User: How can a binder cover an exposed strand edge, which needs hydrogen bonds, along with the greasy side chains flanking it? The target is a mannitol dehydrogenase N-terminal domain-containing protein from Bacteroidota.

Target sequence: MSEFHPKIVIFGAGKIGRSFIGQLFSSGGFQVIFVDIFEPIISELNRKKGYKVIVKSDHISEIIEITNVRGY

Starting 86-residue minibinder: HSRFRLERVRSEEVVRTLRSALPFLRRSSSSLLRALAQRRYRIESMWSLTEGGRTVAALIRVRDEDGGLVPFAFSRAAMEALRRLQ

This is the structural model for those sequences.
């Protein structure tokens, strides 16, 4: 119970927020909390309990799922 | 070509953005966000995320009164939206 679970609050659940900032901090063990006034993106995020990021690196294309996430 | 850089900065705009965001969090349906908005913070560091020389986001690391580290991030669109609320 007393272990701190690190959290980041990201204002903006658009592409930069999800594909870069959210992915980076999720990979670092953070719970990612999005805040956005555009309710459809928040509703979809919570309904799917996460989102997918396509990472293109060198000549490899990967799909990463970000699941430790909540939206408000 | 898409190139991301994360650079430590000192920015009054980022500070103002966080201060504008706190009232918004105080009205949130999330008890977690409301609690975060009521805590006292000390700013530890600020960062600018750029893509091809253009700022696309800002990050601010704050430490609350219990010593907990709480990073906040703001997309450029969110920073612009928060400015318009003032």
């Amino acid at each position: 119970m007393s272990e701190f679970h690190p959290k980041i609050v990201i204002f903006g659940a658009g592409k930069i927020g999800r594909s870069f900032i959210g992915q980076l901090f999720s990979s670092g063990g953070f719970q990612v909390i999005f805040v956005d006034i555009f309710e459809p993106i928040i509703s979809e995020l919570n309904r799917k309990k996460g989102y997918k990021v396509i990472v293109k690196s060198d000549h490899i294309s990967e799909i990463i799922e970000i699941t430790n996430v909540r939206g408000y | 070509h898409s190139r991301f850089r994360l650079e430590r900065v000192r920015s009054e705009e980022v500070v103002r953005t966080l201060r504008s965001a706190l009232p918004f969090l105080r009205r949130s349906s999330s008890s977690l966000l409301r609690a975060l908005a009521q805590r006292r913070y000390r700013i530890e560091s600020m960062w600018s995320l750029t893509e091809g020389g253009r700022t696309v986001a800002a990050l601010i690391r704050v430490r609350d009164e219990d010593g907990g580290l709480v990073p906040f991030a703001f997309s450029r669109a969110a920073m612009e939206a928060l400015r318009r609320l003032q």

Reply: The binder's fourth strand pairs with the backbone of target Val9 and Phe11, while its other strands and helices meet the surrounding side chains. All structures and outcomes here are computed, not measured.

User: The first step makes L6F and G68M, where neither original residue keeps a target contact. Is binding better, worse or the same?

Reply: Better, by prediction, so this becomes the running best. Phe6, on the first strand, reaches Phe20 and Leu24 on the target helix, while Met68 finds no lasting partner. The larger ring plausibly buries more nonpolar surface, though neither edit is tested alone.

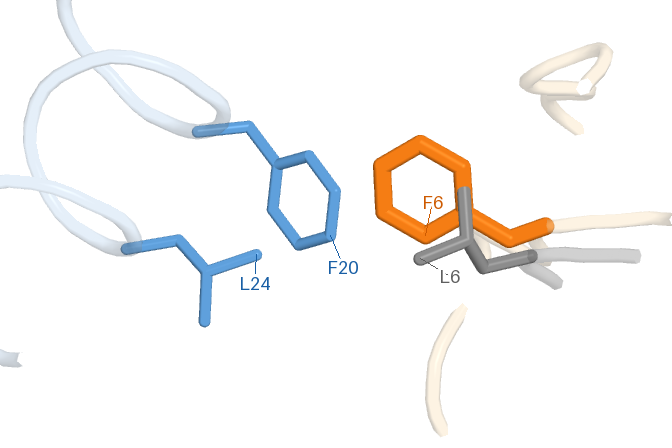
L6F is shown with the old side chain gray, the new one orange, and target Phe20 and Leu24 blue. Each close-up shows one of several predicted models, with close polar atoms joined by dashes; only those that persist from model to model count as bonds in the text.

User: Third-strand Ala57 only grazes target Ile16 and Ile21. Suppose A57F were present. Would this be a poorer binder?

Reply: No, a better one is predicted, and the edit stays. Phe57 rests against target Ile10, Ile16, Gly17 and Ile21, apparently filling a hydrophobic hollow that a methyl group cannot.

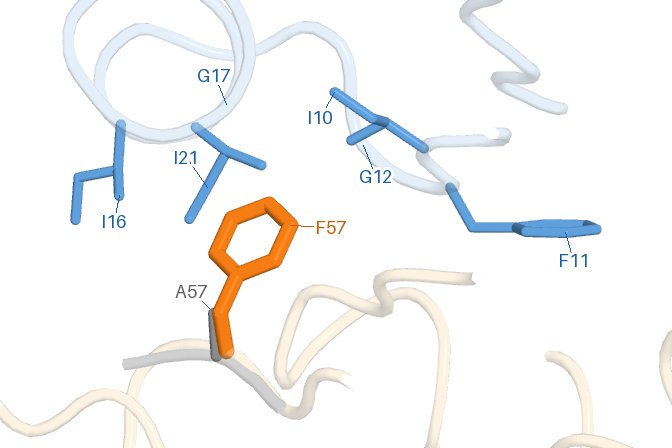
A57F is shown among target Ile10, Ile16, Gly17 and Ile21.

User: Binder Phe6 touches target Phe20 and Leu24, and binder Phe72 touches target Val9. Do F6Y and F72L together damage the interface?

Reply: Yes, predicted binding suffers, so both are dropped. Leu72 still meets target Val9, but Tyr6 loses target Phe20. Its hydroxyl may suit this oily patch poorly, although the smaller side chain at 72 could also be responsible.

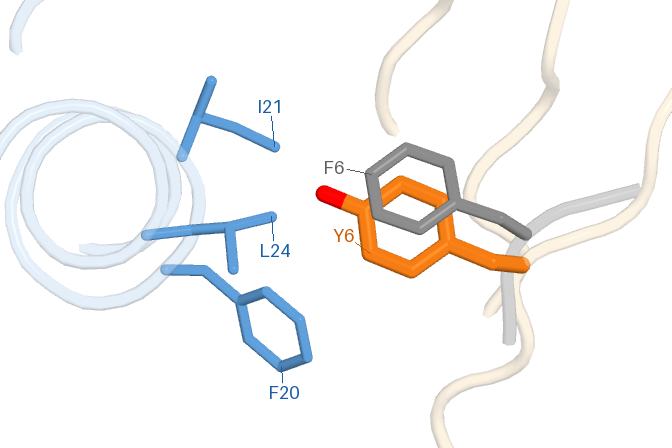
F6Y is shown beside target Phe20, Ile21 and Leu24.

User: In the binder's helices, Leu33 contacts target Val9, Ile33, Val35 and Tyr72, and Leu82 contacts target Phe11. Does L33N with L82I weaken the interaction?

Reply: Yes, the modelled interaction weakens, and neither is kept. Ile82 retains its partner, whereas Asn33 keeps only target Tyr72. A polar amide facing hydrocarbon is the likelier cause, though the edits are not separated.

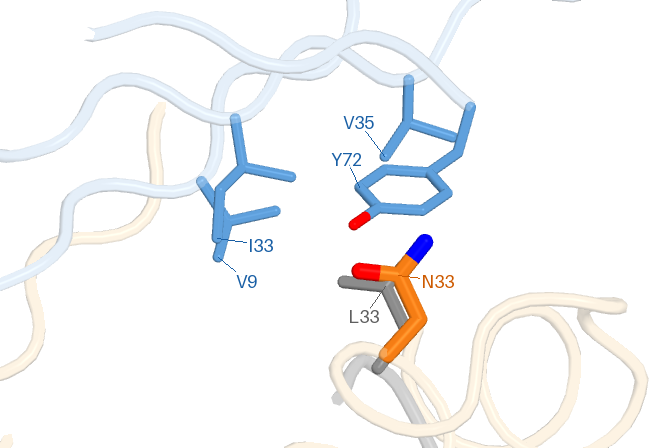
L33N is shown with target Val9, Ile33, Val35 and Tyr72.

User: Pro71, in the pairing strand, touches target Ile8, Phe25 and Phe30 and hydrogen-bonds to Val9. How does P71V compare with the running best?

Reply: It is predicted to bind better and is carried forward. Val71 gives up target Phe25 but adds a backbone hydrogen bond to target Lys7, as does binder Leu69. Valine has the backbone NH that proline lacks, which probably lets the strand pairing extend.

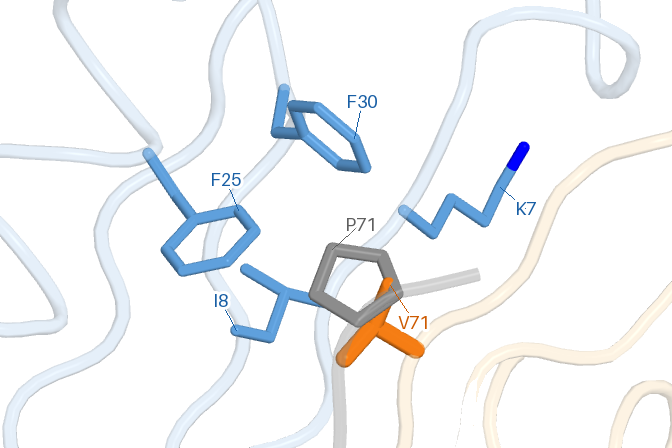
P71V is shown with target Lys7, Ile8, Phe25 and Phe30.

User: Ser29, in a binder loop, has no regular target partner. Would S29D make a poorer binder?

Reply: No, it is computed to be about as good. Asp29 also stays clear of the target, leaving its charge little to act on. The running best stands.

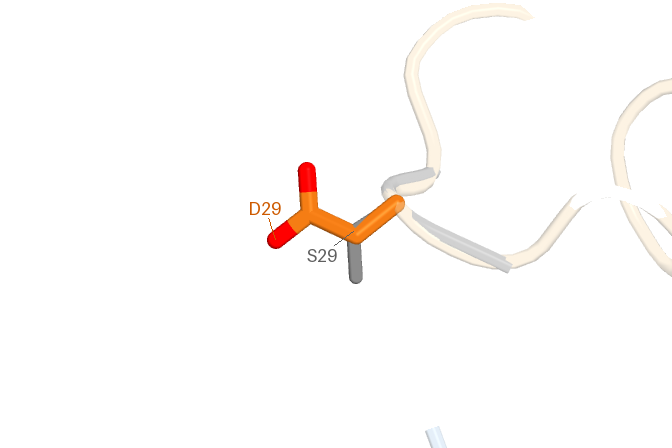
S29D is shown with the old binder overlaid on the new pose and no target residue close enough to draw.

User: Binder Arg27 makes no lasting contact, while Ala73 pairs with target Val9 and Phe11 and touches Ile10. Do R27Q and A73F harm the interface?

Reply: Yes, binding is expected to suffer, so both are discarded. Phe73 gains target Ile8 and Ile21, but binder Phe4 and Phe6 both lose target Phe20. Bulk at 73 may push the first strand off the target helix, though this step does not isolate it.

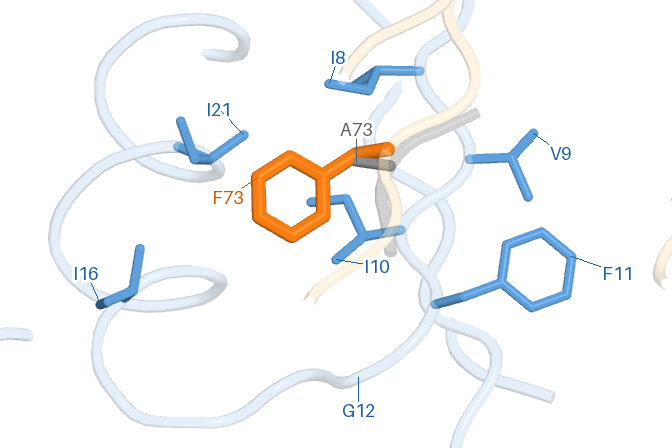
A73F is shown near target Ile8, Ile10 and Ile21.

User: Binder loop residue Asp66 brushes target Phe4, and third-helix Ala78 lies on target Phe11. Do D66E and A78V weaken binding?

Reply: No, predicted binding is essentially unaffected, and neither is adopted. Both keep their partners, though binder Ser75 loses a hydrogen bond to target Phe11. Slightly larger side chains seem tolerated here.

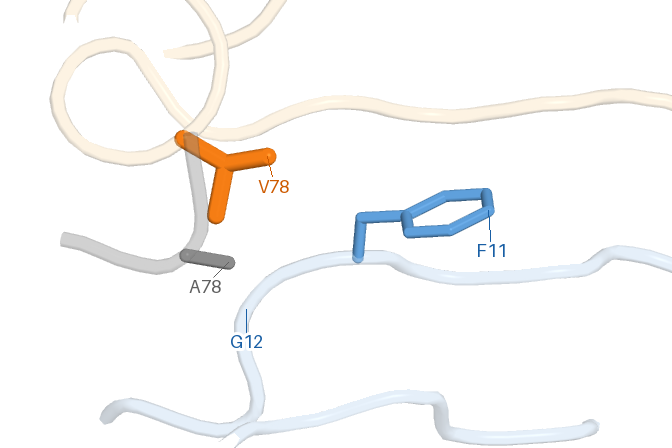
A78V is shown beside target Phe11 and Gly12.

User: Is R27D, at that uninvolved first-helix arginine, better, worse or the same?

Reply: About the same in the prediction, so arginine stays. Asp27 also holds no target contact, which probably explains why reversing the charge matters little.

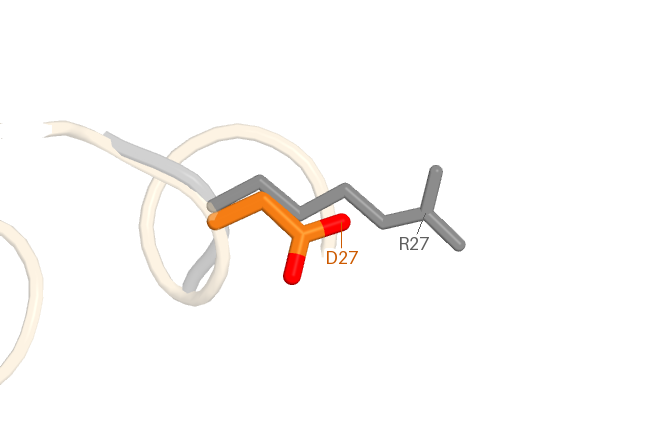
R27D is shown with the old binder overlaid on the new pose and no target residue within drawing range.

User: On the pairing strand, Val70 skims target Lys7 and Val9, and Phe72 leans on that same valine. With V70I and F72N, would the binder be poorer?

Reply: Yes, a poorer one is predicted, and both are set aside. Ile70 only brushes target Lys7, and Asn72 makes just glancing contact with target Val9 and Phe11. Losing the ring's hydrophobic cover is a plausible cause, though V70I may contribute.

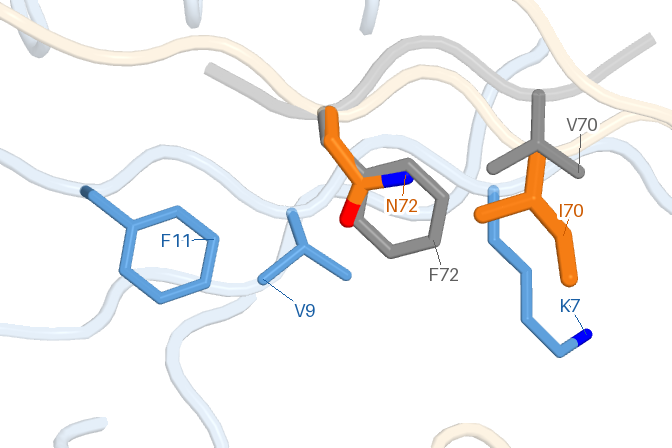
F72N and V70I are shown with target Lys7, Val9 and Phe11.

User: Binder Leu33 now sits against target Ile33 and Val35. Does L33V damage the interface?

Reply: No, modelled binding holds, though leucine is retained. Val33 trades those partners for target Tyr72. Asparagine loses them too, in a step that fares worse, so staying nonpolar may matter more than the exact contacts.

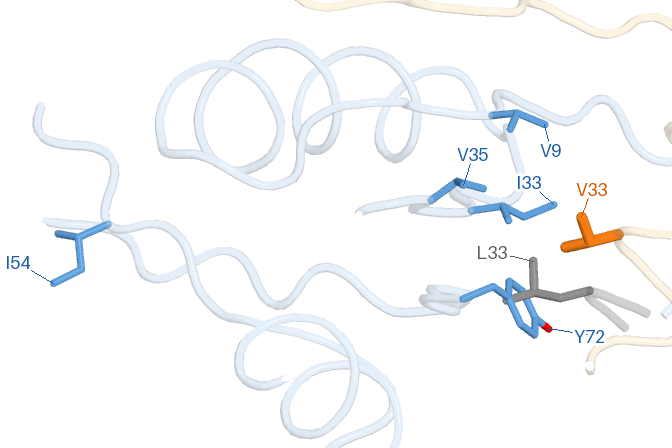
L33V is shown with target Ile33, Val35 and Tyr72.

User: Binder Phe57 nestles among target Ile10, Ile16, Gly17 and Ile21, while binder Arg27 remains unengaged. Do R27Q and F57Y weaken the interaction?

Reply: No, the computed interaction hardly changes, and the running best stands. Tyr57 keeps that packing and hydrogen-bonds to the backbone of target Gly12 and Gly17. Those bonds may only repay the cost of taking its hydroxyl out of water.

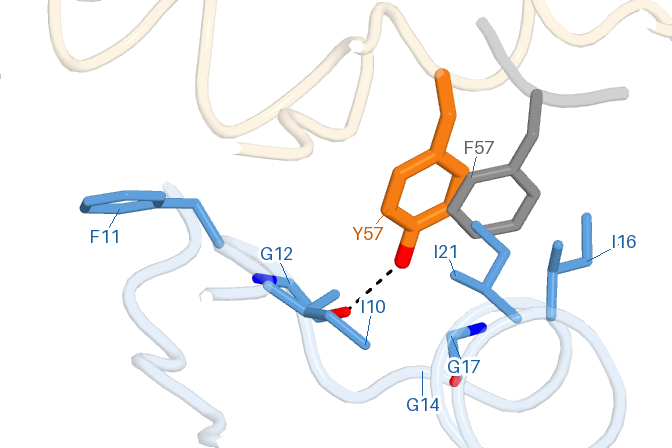
F57Y is shown among target Ile10, Gly12, Ile16, Gly17 and Ile21.

User: F57V replaces that same ring, and A73K replaces the methyl on target Ile10. Is the pair better, worse or the same?

Reply: Far worse, by prediction, so neither stays. Val57 loses hold of the target. Lys73 keeps the strand pairing and reaches target Ile21, but binder Phe4 and Phe6 lose target Phe20. Emptying the hollow and crowding a charge among isoleucines could both contribute.

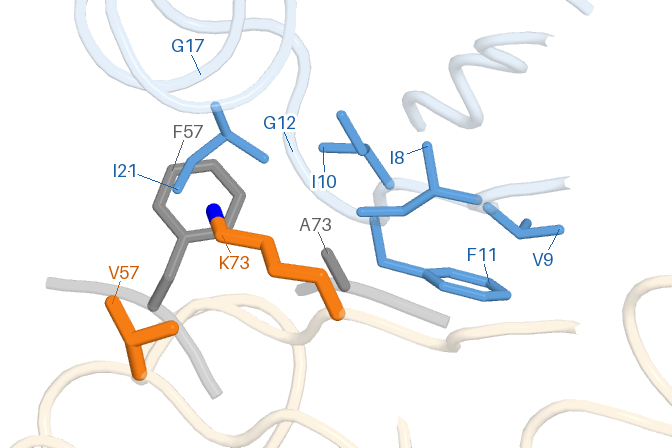
A73K and F57V are shown near target Ile10, Gly17 and Ile21.

User: Fourth-strand Met68 now lies against target Glu3, Phe4 and Lys7. Suppose M68W were present. Would binding be poorer?

Reply: No, it is expected to be about as good, and methionine remains. Trp68 keeps only target Phe4, suggesting that the other contacts add little.

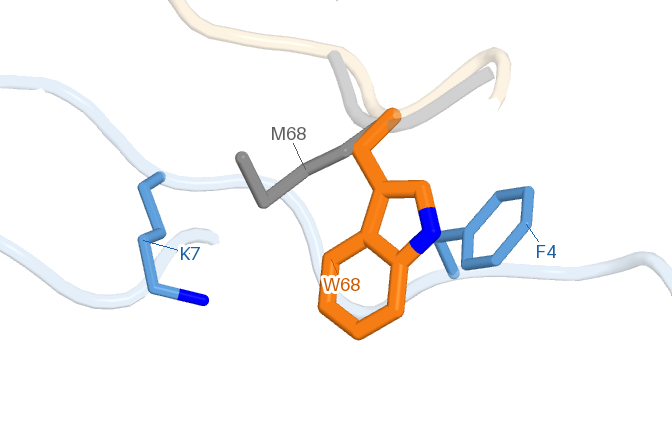
M68W is shown near target Phe4 and Lys7, with the old binder overlaid on the new pose.

User: M68E changes that methionine, and A73M changes the alanine on target Ile10. Do they damage the interface?

Reply: Yes, predicted binding suffers, and both are rejected. Glu68 merely grazes target Phe4 and His5. Met73 adds target Ile8 and Ile21, but binder Phe6 and Leu49 lose target Phe20, and binder Val56 loses target Ile16. Crowding at 73 again seems plausible, though the glutamate may share the blame.

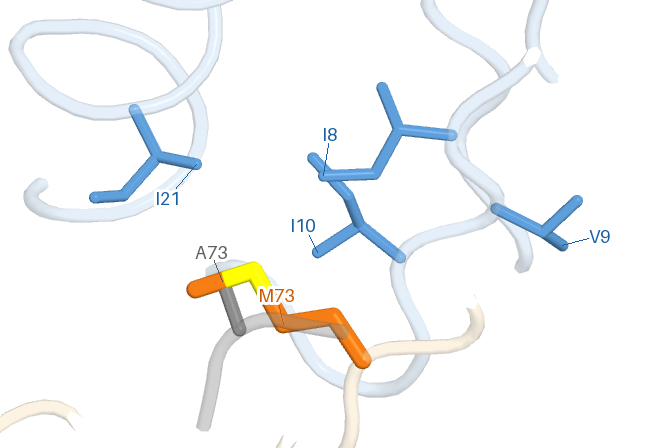
A73M is shown with target Ile8, Val9, Ile10 and Ile21.

User: Arg84, near the end of the binder's third helix, has no consistent target contact. Does R84P weaken the interaction?

Reply: No, the modelled interaction is essentially unaffected, and arginine stays. Pro84 is equally uninvolved, and any helix disruption so near the terminus probably spares the interface.

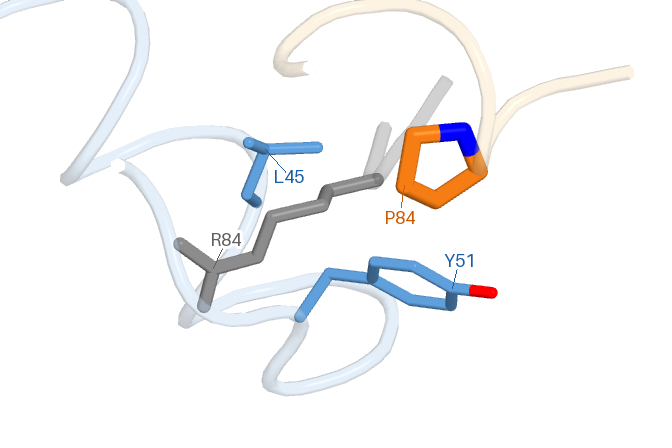
R84P is shown with target Leu45 and Tyr51, the old binder overlaid on the new pose.

User: Which design is best overall, and what does this target want?

Reply: The design carrying L6F, G68M, A57F and P71V, which is predicted to bind far better than the start.

Its sequence: HSRFRFERVRSEEVVRTLRSALPFLRRSSSSLLRALAQRRYRIESMWSLTEGGRTVFALIRVRDEDGMLVVFAFSRAAMEALRRLQ

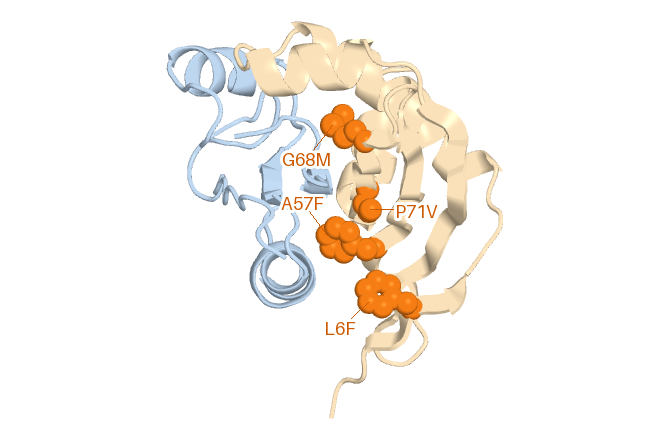
The final complex is shown with the target pale blue, the binder pale orange, and side chains that differ from the start as orange spheres.

The predictions favor a binder strand whose residues 69, 71, 73 and 75 pair with the backbone of target Lys7, Val9 and Phe11, with valine rather than proline at 71. They favor an aromatic ring at binder 57, either phenylalanine or tyrosine, and nonpolar cover for the target helix from binder Phe4, Phe6, Leu49 and Val56. On the sheet's other face, binder Leu25, Leu33, Phe72 and Phe74 supply hydrophobic cover for target Val9, Phe11, Ile33 and Val35.

The cautions come from paired edits and are less certain: avoid bulk or charge at binder 73, polar side chains at 6 and 33, and loss of the rings at 57 and 72. Binder positions 27, 29 and 84 tolerate the edits tried, with no predicted gain.